# A minibinder against a bacterial acyl-CoA thioesterase

The starting design is a 63-residue minibinder that lays its first helix against a helix of a bacterial acyl-CoA thioesterase and pairs its first strand with the edge of the enzyme's sheet. Every verdict on binding here is computed from a predicted structure, and nothing is measured.

Target sequence: MQPPDANSNGFVHGGSIMKLVDTIAGVAAIRHAQSRVVTAQVDSLSFLAPVHIGDVVTFEAVVTQAWHTSMEVKVVVHREDALRGERTLTTTAYLTMVAVDQDGHPVEIPSLEPSTDRERERQAAAEVRREERIHLRERLGT

Starting design: HEDWDLVVRVGQKAAADFVEEMLRAGESEEADRRPVKIIFAIWLIKDGSVEAKVTMLPDDAPN

Here is the predicted structure of the unmutated complex.
């Protein structure tokens, strides 16, 4: 059985970018949950551009929605060319993070309180992504 | 060519330091359930060194 035609992400620099994506997603999740967190799922990444000496790589992470013990974090990665200052989108990722205690058991976390329509739409999109993840697991028995 | 091991190490240390400070400070201030944006900026300097900075901003900033 071949994987679907959807890309697995390229691996030039991919592993290092993924480590940093996971790291900053964890920071955002810890800030929200005020507890230890673990990564339960990483959605796809597209790594589109090489990085050169003098470049700045920027990772932006935001919690898009929080549930009982889990939350979704969106991470966006840009590369900034030092000479021109132009920012290039290189990666967008969504991660599911679970808050845990010292023994690794899930703990309850605060709800997310959006204040703008944009933030509410982002929450709604996160709900759709979660429903699709759950549906797929039920269909595949995972 | 790039040395991504150094980039990851510097970035992870900056994140760990930020988390430690955030949890210490957060005990005093943060019941805010509003979205915030966590930003890592990582510089690849000409001498082969790497620097990282972590900041936190309100999410209402432009995309």
């Amino acid at each position: 059985m071949q994987p679907p035609d959807a890309n697995s992400n390229g691996f030039v620099h991919g592993g290092s970018i993924m480590k940093l994506v996971d790291t900053i997603a964890g920071v955002a999740a810890i800030r929200h949950a005020q507890s230890r967190v673990v990564t339960a799922q990483v959605d796809s990444l597209s790594f589109l551009a090489p990085v050169h000496i003098g470049d700045v790589v920027t990772f932006e992470a935001v919690v898009t929605q929080a549930w009982h013990t889990s939350m979704e974090v969106k991470v966006v990665v840009h590369r900034e060319d030092a000479l021109r200052g132009e920012r290039t989108l290189t990666t967008t990722a969504y991660l599911t993070m679970v808050a845990v205690d010292q023994d690794g058991h899930p703990v309850e976390i605060p709800s997310l309180e959006p204040s703008t329509d944009r933030e509410r739409e982002r929450q709604a999109a996160a709900e759709v992504r979660r429903e699709e993840r759950i549906h797929l697991r039920e269909r595949l028995g995972t | 060519h790039e040395d991504w091991d150094l980039v990851v190490r510097v970035g992870q240390k900056a994140a760990a330091d930020f988390v430690e400070e955030m949890l210490r400070a957060g005990e005093s201030e943060e019941a805010d359930r509003r979205p915030v944006k966590i930003i890592f900026a990582i510089w690849l300097i000409k001498d082969g060194s790497v620097e990282a900075k972590v900041t936190m901003l309100p999410d209402d900033a432009p995309n």

Along the binder's first helix, Trp4 rests on target His13, Ser16, Ile17 and Val51, while binder Phe18, Val19, Met22 and Leu23 cover the patch around target Val27 and Ile30. In the binder's strand, Ile38, Phe40, Ile42 and Leu44 make backbone hydrogen bonds with the target's Gly54 to Ala61 stretch. Between these elements, the binder's second helix and a loop meet target Arg31 and Glu113.

Each step makes one or two swaps in the running best, which is initially the starting design, and is judged against it.

## The first helix

Step 1 is Leu23Ala, which trims a binder leucine resting on target Ile30. The modelled interaction stays about the same, and leucine is retained. Alanine has no lasting contact, and binder Met22 also leaves target Ile30, so this bit of packing appears to contribute little.

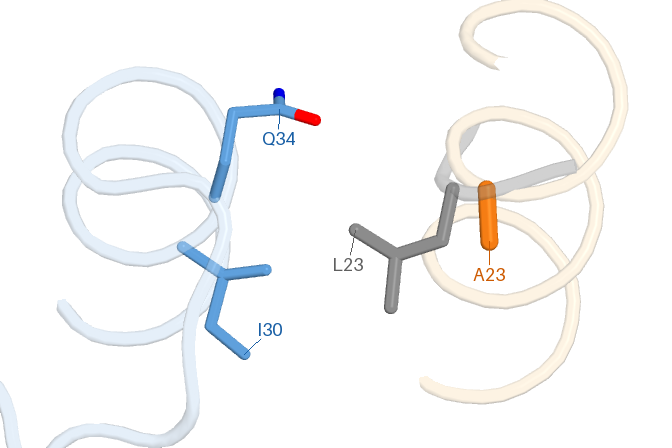
Leu23Ala beside target Ile30 and Gln34, with the old side chain in gray, the new one in orange and target residues in blue. Here and below, any dashes link polar atoms that lie close in one sampled model; the description keeps to bonds found in a majority of the models.

Step 2, Val19Tyr, replaces a small, branched binder residue lying against target Val27 and Ile30. The modelled interaction gets much weaker, and the swap is dropped. Tyrosine keeps target Ile30 but loses Val27, while binder Leu23 comes away from target Ile30. The ring is probably too bulky for the space between the helices.

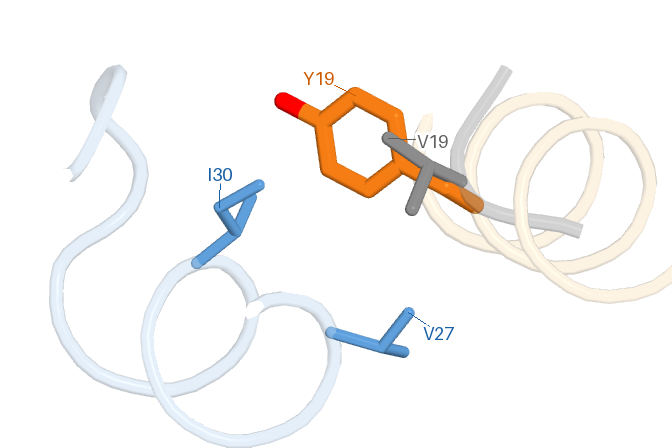
Val19Tyr with target Val27 and Ile30.

Step 3 returns to the binder leucine on target Ile30 with Leu23Met. Predicted binding hardly changes, so leucine stays. Methionine lies against target Gln34 instead, and binder Trp4 picks up target Phe11. With alanine, leucine and methionine faring alike, position 23 looks tolerant.

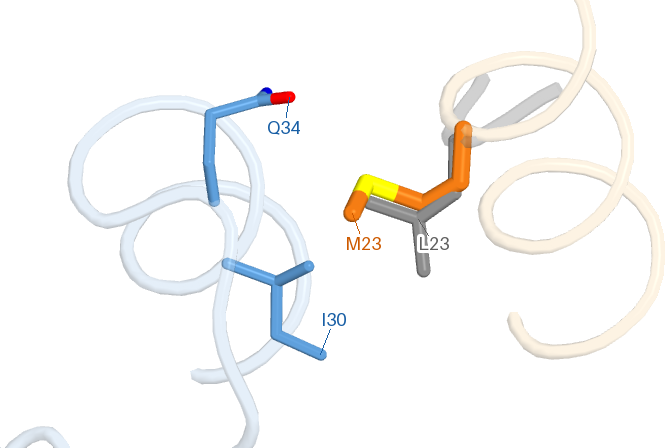
Leu23Met near target Ile30 and Gln34.

## The second helix and its loop

Step 4 is Arg33Phe. This binder arginine holds target Glu113 through packing, a salt bridge and a hydrogen bond between backbones. The modelled interaction holds steady, and the running best is unchanged. Phenylalanine gives up those contacts and settles on target Pro110, so nonpolar packing may compensate for the lost polar bonds.

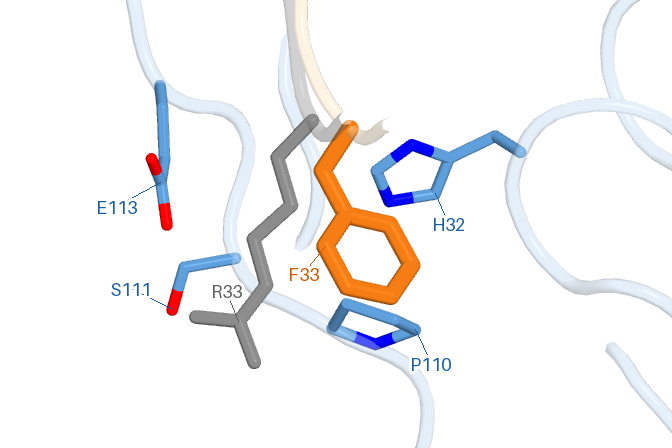
Arg33Phe with target His32, Pro110, Ser111 and Glu113.

Step 5 pairs Arg34Leu with Asn63Asp. Binder Arg34 hydrogen-bonds through its backbone to target Arg31, while binder Asn63 has no regular partner. Together the swaps leave predicted binding about level, and neither is kept. Leucine only grazes target Arg31, aspartate finds no partner, and binder Arg33 loses its hold on target Glu113. As in step 4, that hold seems dispensable.

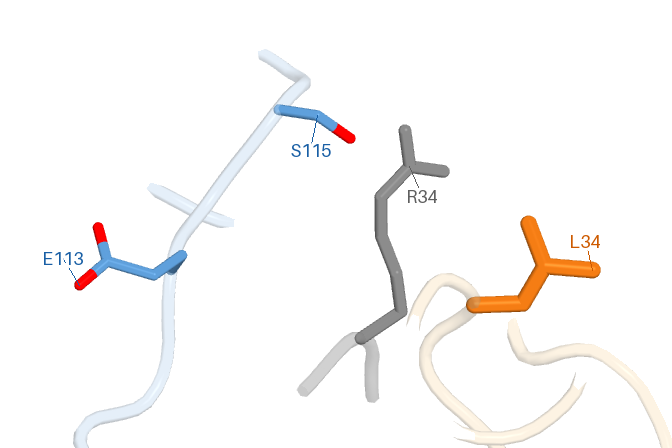
Arg34Leu near target Glu113 and Ser115.

## The paired strand

Step 6, Ile45Tyr, changes a binder strand residue that just brushes target Ile53. The swap is predicted to boost binding and joins the running best. Tyrosine itself still only brushes that residue, but the backbone of binder Asp32 gains a hydrogen bond to target Arg31, and binder Phe40 reaches target Leu20. The local contacts do not explain the gain, which may come from a shift in how the binder sits.

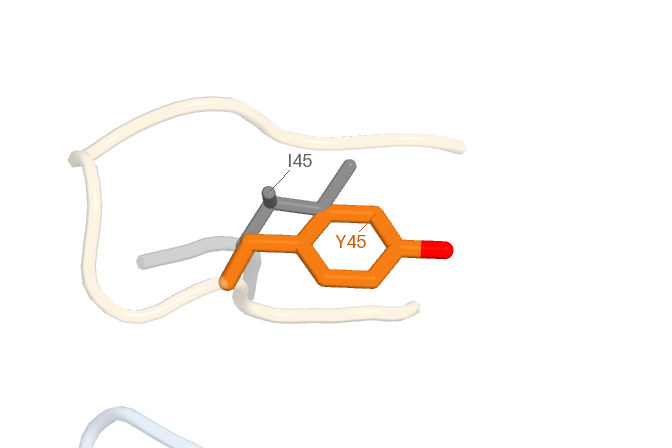
Ile45Tyr, with no target residue near enough to draw.

Step 7 combines Lys37Thr and Leu44Phe. Binder Lys37 leans on target Glu60, and binder Leu44 pairs its backbone with target Gly54 and Asp55. The modelled interaction gets weaker, so both swaps are discarded. The new residues preserve those contacts, leaving the loss unexplained. Removing a positive charge beside a glutamate could hurt, as could adding a bulky ring, but the two effects cannot be separated.

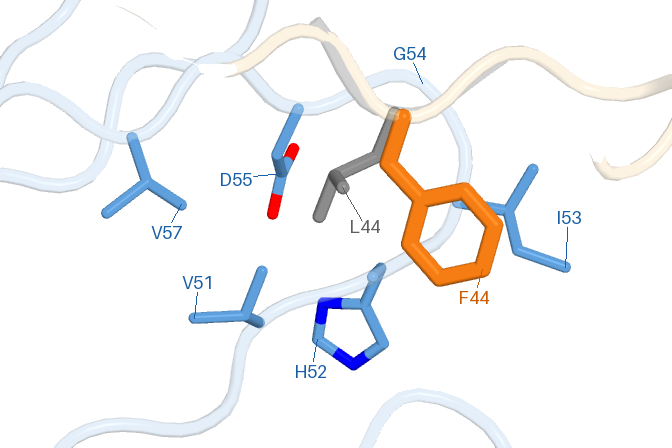
Leu44Phe among target Val51, His52, Ile53, Gly54, Asp55 and Val57.

In step 8, Lys46Met replaces a binder loop lysine that skims target Ile53 and Gly54. Binding is predicted to stay much as it is, and lysine remains. Methionine sits more fully against target Ile53, a reasonable nonpolar match, but perhaps one too peripheral to matter.

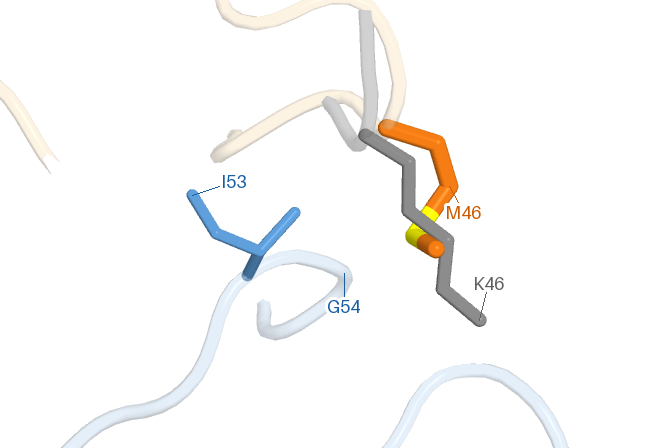
Lys46Met beside target Ile53 and Gly54.

Step 9 is Phe40Leu, at a binder ring that presses against target Leu20, Ile24 and Phe59. The modelled interaction gets stronger, and Leu40 is carried forward. Leucine lets go of target Leu20 but keeps the other packing and the backbone bond to target Phe59, while binder Ile39 now meets target Glu60. A smaller hydrophobic side chain may let the strand settle more comfortably against the sheet.

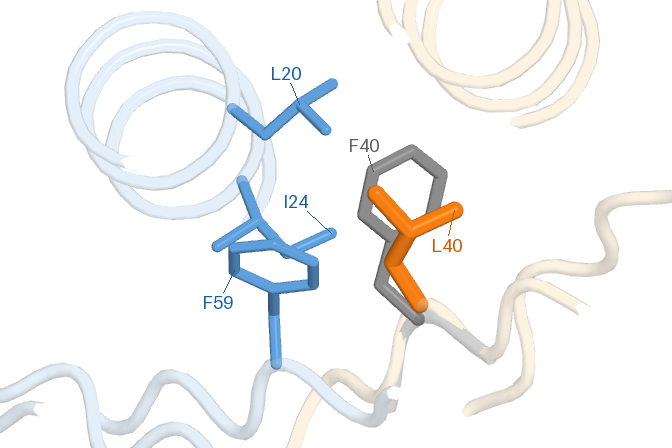
Phe40Leu with target Leu20, Ile24 and Phe59.

## The end of the target helix

Step 10, Asp32Arg, reverses the charge of a binder residue whose backbone hydrogen-bonds to target Arg31. This is predicted to boost binding, giving a new running best. Arginine lies along target Arg31, His32 and Gln34 and forms hydrogen bonds with that histidine. Binder Glu27 gains a salt bridge to target Arg31, and binder Leu23 and Glu29 reach target Gln34 and Pro110 respectively, although binder Pro35 loses target Leu112. The carboxyl end of a helix exposes backbone oxygens, which plausibly suit a long, positive hydrogen-bond donor better than an aspartate.

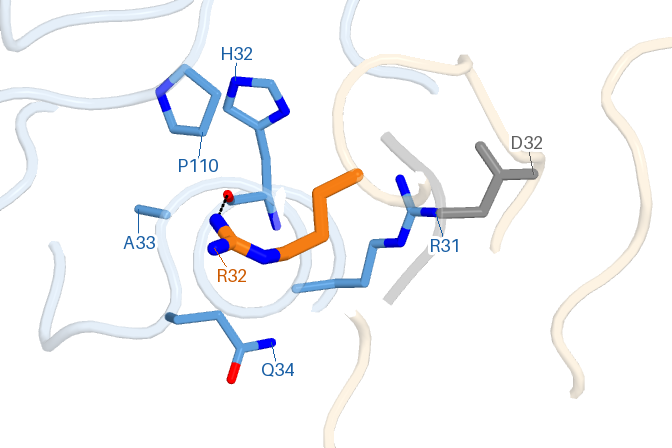
Asp32Arg, with the old binder overlaid on the new pose, near target Arg31, His32, Ala33, Gln34 and Pro110.

## Along the strands and the first helix

Step 11 is Ala41Lys, at a binder alanine in faint contact with target Val57 and Thr58. The modelled interaction is essentially unchanged, and alanine stays. Lysine rests on target Val56. Side chains alternate along a strand, so this one probably points away from the hydrophobic seam and has room to vary.

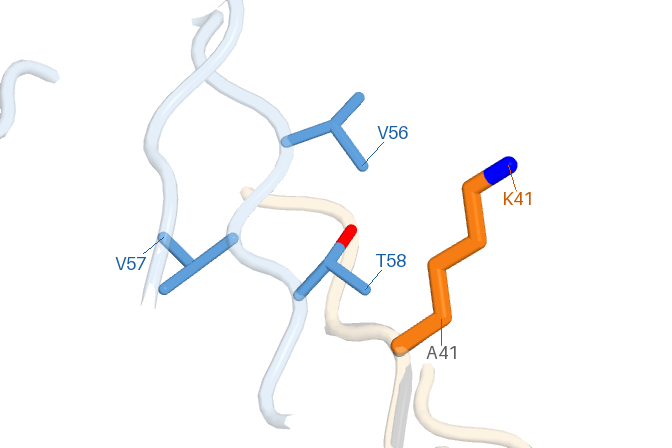
Ala41Lys alongside target Val56, Val57 and Thr58.

Step 12, Met56Gln, puts a polar side chain where the binder's second strand touches target Arg31. Predicted binding neither rises nor falls appreciably, and the swap is set aside. Glutamine scarcely reaches the arginine, while binder Asn63 gains a hydrogen bond to target Glu60. The methionine contact is likely a minor one.

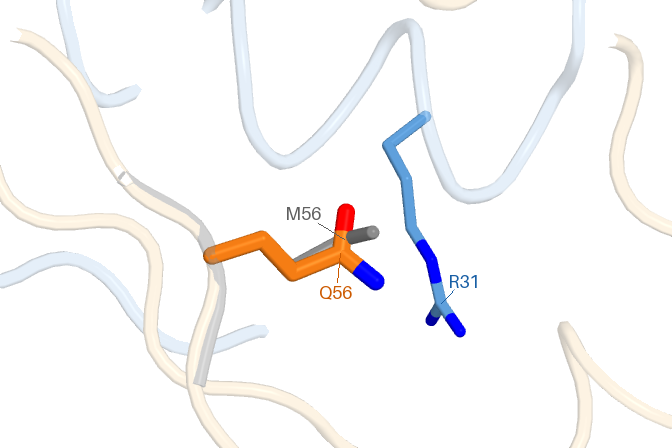
Met56Gln next to target Arg31.

Step 13 brings Gln12Lys to a binder residue that both touches and hydrogen-bonds to target Thr23. The modelled interaction remains comparable, so glutamine is retained. Lysine loses the bond and makes only glancing contact with target Leu20 and Thr23. Hydrogen bonds often yield little net energy because water can supply them too, which may apply here.

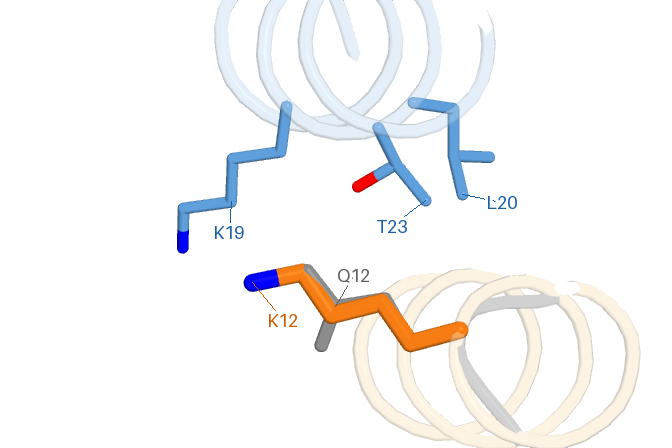
Gln12Lys with target Lys19, Leu20 and Thr23.

## The binder's tails

Step 14, Asn63Ile, changes the binder's C-terminal residue, which has no stable contact in the running best. There is little effect on predicted binding, and asparagine stays. Isoleucine leans on target Glu60, but a chain end is probably too mobile to gain much from that.

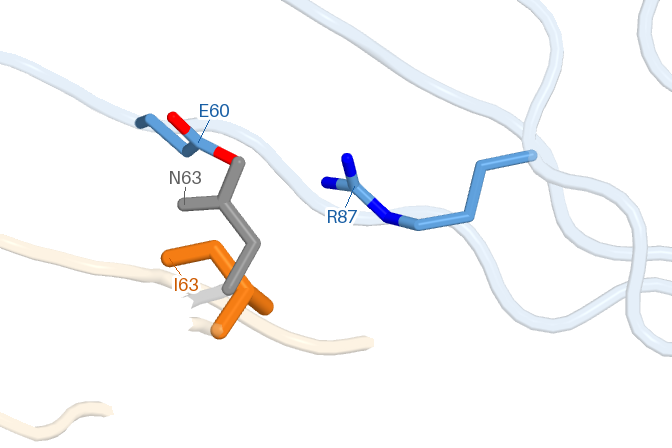
Asn63Ile near target Glu60 and Arg87.

Step 15 is Asp59Tyr. The binder aspartate forms salt bridges with target Arg118 and Arg122 but also lies near the negative charge of target Glu119. The modelled interaction comes out about even, leaving the running best as it is. Tyrosine lies against target Val62 and Arg122 and hydrogen-bonds to the latter, while binder Asp60 now sits near target Glu119. New packing may offset the lost salt bridges, with the repulsion simply passing to a neighbor.

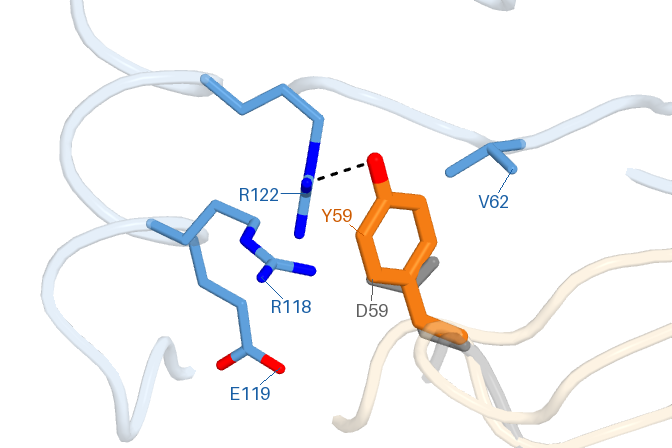
Asp59Tyr among target Val62, Arg118, Glu119 and Arg122.

Step 16, Glu2Trp, replaces a glutamate near the binder's N terminus that has no consistent partner. Binding is predicted to remain similar, and the swap is not kept. Tryptophan finds target Ile53, and binder Ile42 gains contact with target Leu20. The added packing is apparently too modest to shift the balance.

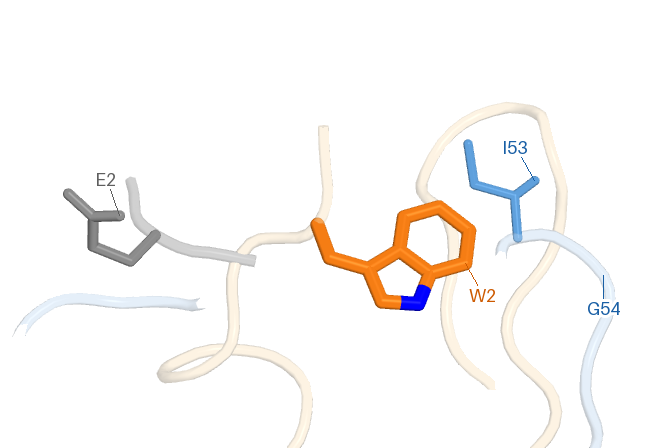
Glu2Trp, with the old binder overlaid on the new pose, beside target Ile53 and Gly54.

Step 17 joins Glu2Ile with Asp59Ser, replacing the unpartnered binder glutamate and the aspartate that sits among target Arg118, Glu119 and Arg122. The modelled interaction gets stronger, and both swaps enter the running best. Isoleucine nestles against target Val51, His52 and Ile53, while serine gives up the salt bridges and hydrogen-bonds to target Glu119. Binder Val8 gains target Leu20, binder Pro35 gains target Leu112 and Pro114, and binder Leu23 leaves target Gln34. Isoleucine may fit this target loop better than tryptophan does, and serine may turn a repulsion into a useful bond. Neither swap is tested alone, so the credit belongs to the pair.

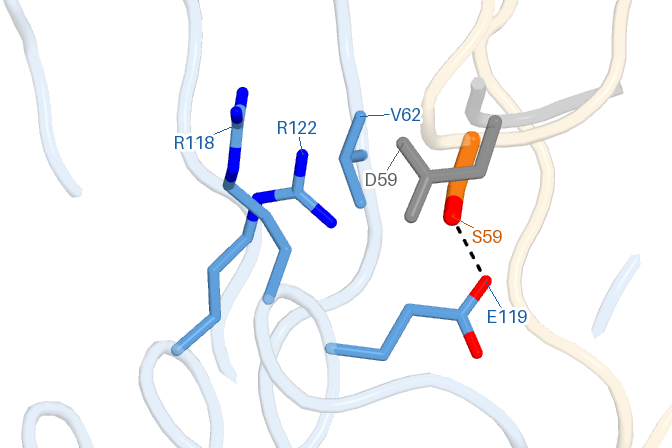
Asp59Ser with target Val62, Arg118, Glu119 and Arg122.

## The whole interface

The best design overall comes from step 17 and carries Glu2Ile, Asp32Arg, Phe40Leu, Ile45Tyr and Asp59Ser. Its modelled interaction is much stronger than that of the starting design, and its interface is predicted with confidence.

Final design: HIDWDLVVRVGQKAAADFVEEMLRAGESEEARRRPVKIILAIWLYKDGSVEAKVTMLPSDAPN

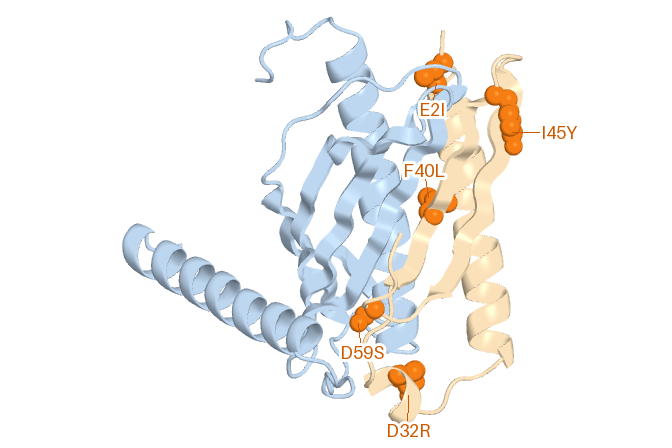
The final complex, with the target in pale blue, the binder in pale orange and side chains that differ from the start as orange spheres.

The predictions favor a binder whose strand pairs with the target's sheet through positions 38, 40, 42 and 44, and whose first helix covers the target helix with Trp4, Val8, Phe18, Val19 and Met22. Most of these residues are never varied, so their role is inferred from contacts. In the hydrophobic seam, aliphatic side chains fare better than the rings tried: valine over tyrosine at binder position 19, and leucine over phenylalanine at 40.

Around that core, the predictions favor arginine at binder position 32, facing the end of the target helix, and tyrosine at 45, for unclear reasons. They also favor isoleucine at 2 together with a small, neutral serine at 59. Binder positions 12, 23, 33, 34, 41, 46, 56 and 63 tolerate the swaps tried without benefiting. The choices to avoid are those predicted to diminish binding: Lys37Thr combined with Leu44Phe and, above all, a bulky tyrosine at position 19, opposite target Val27 and Ile30.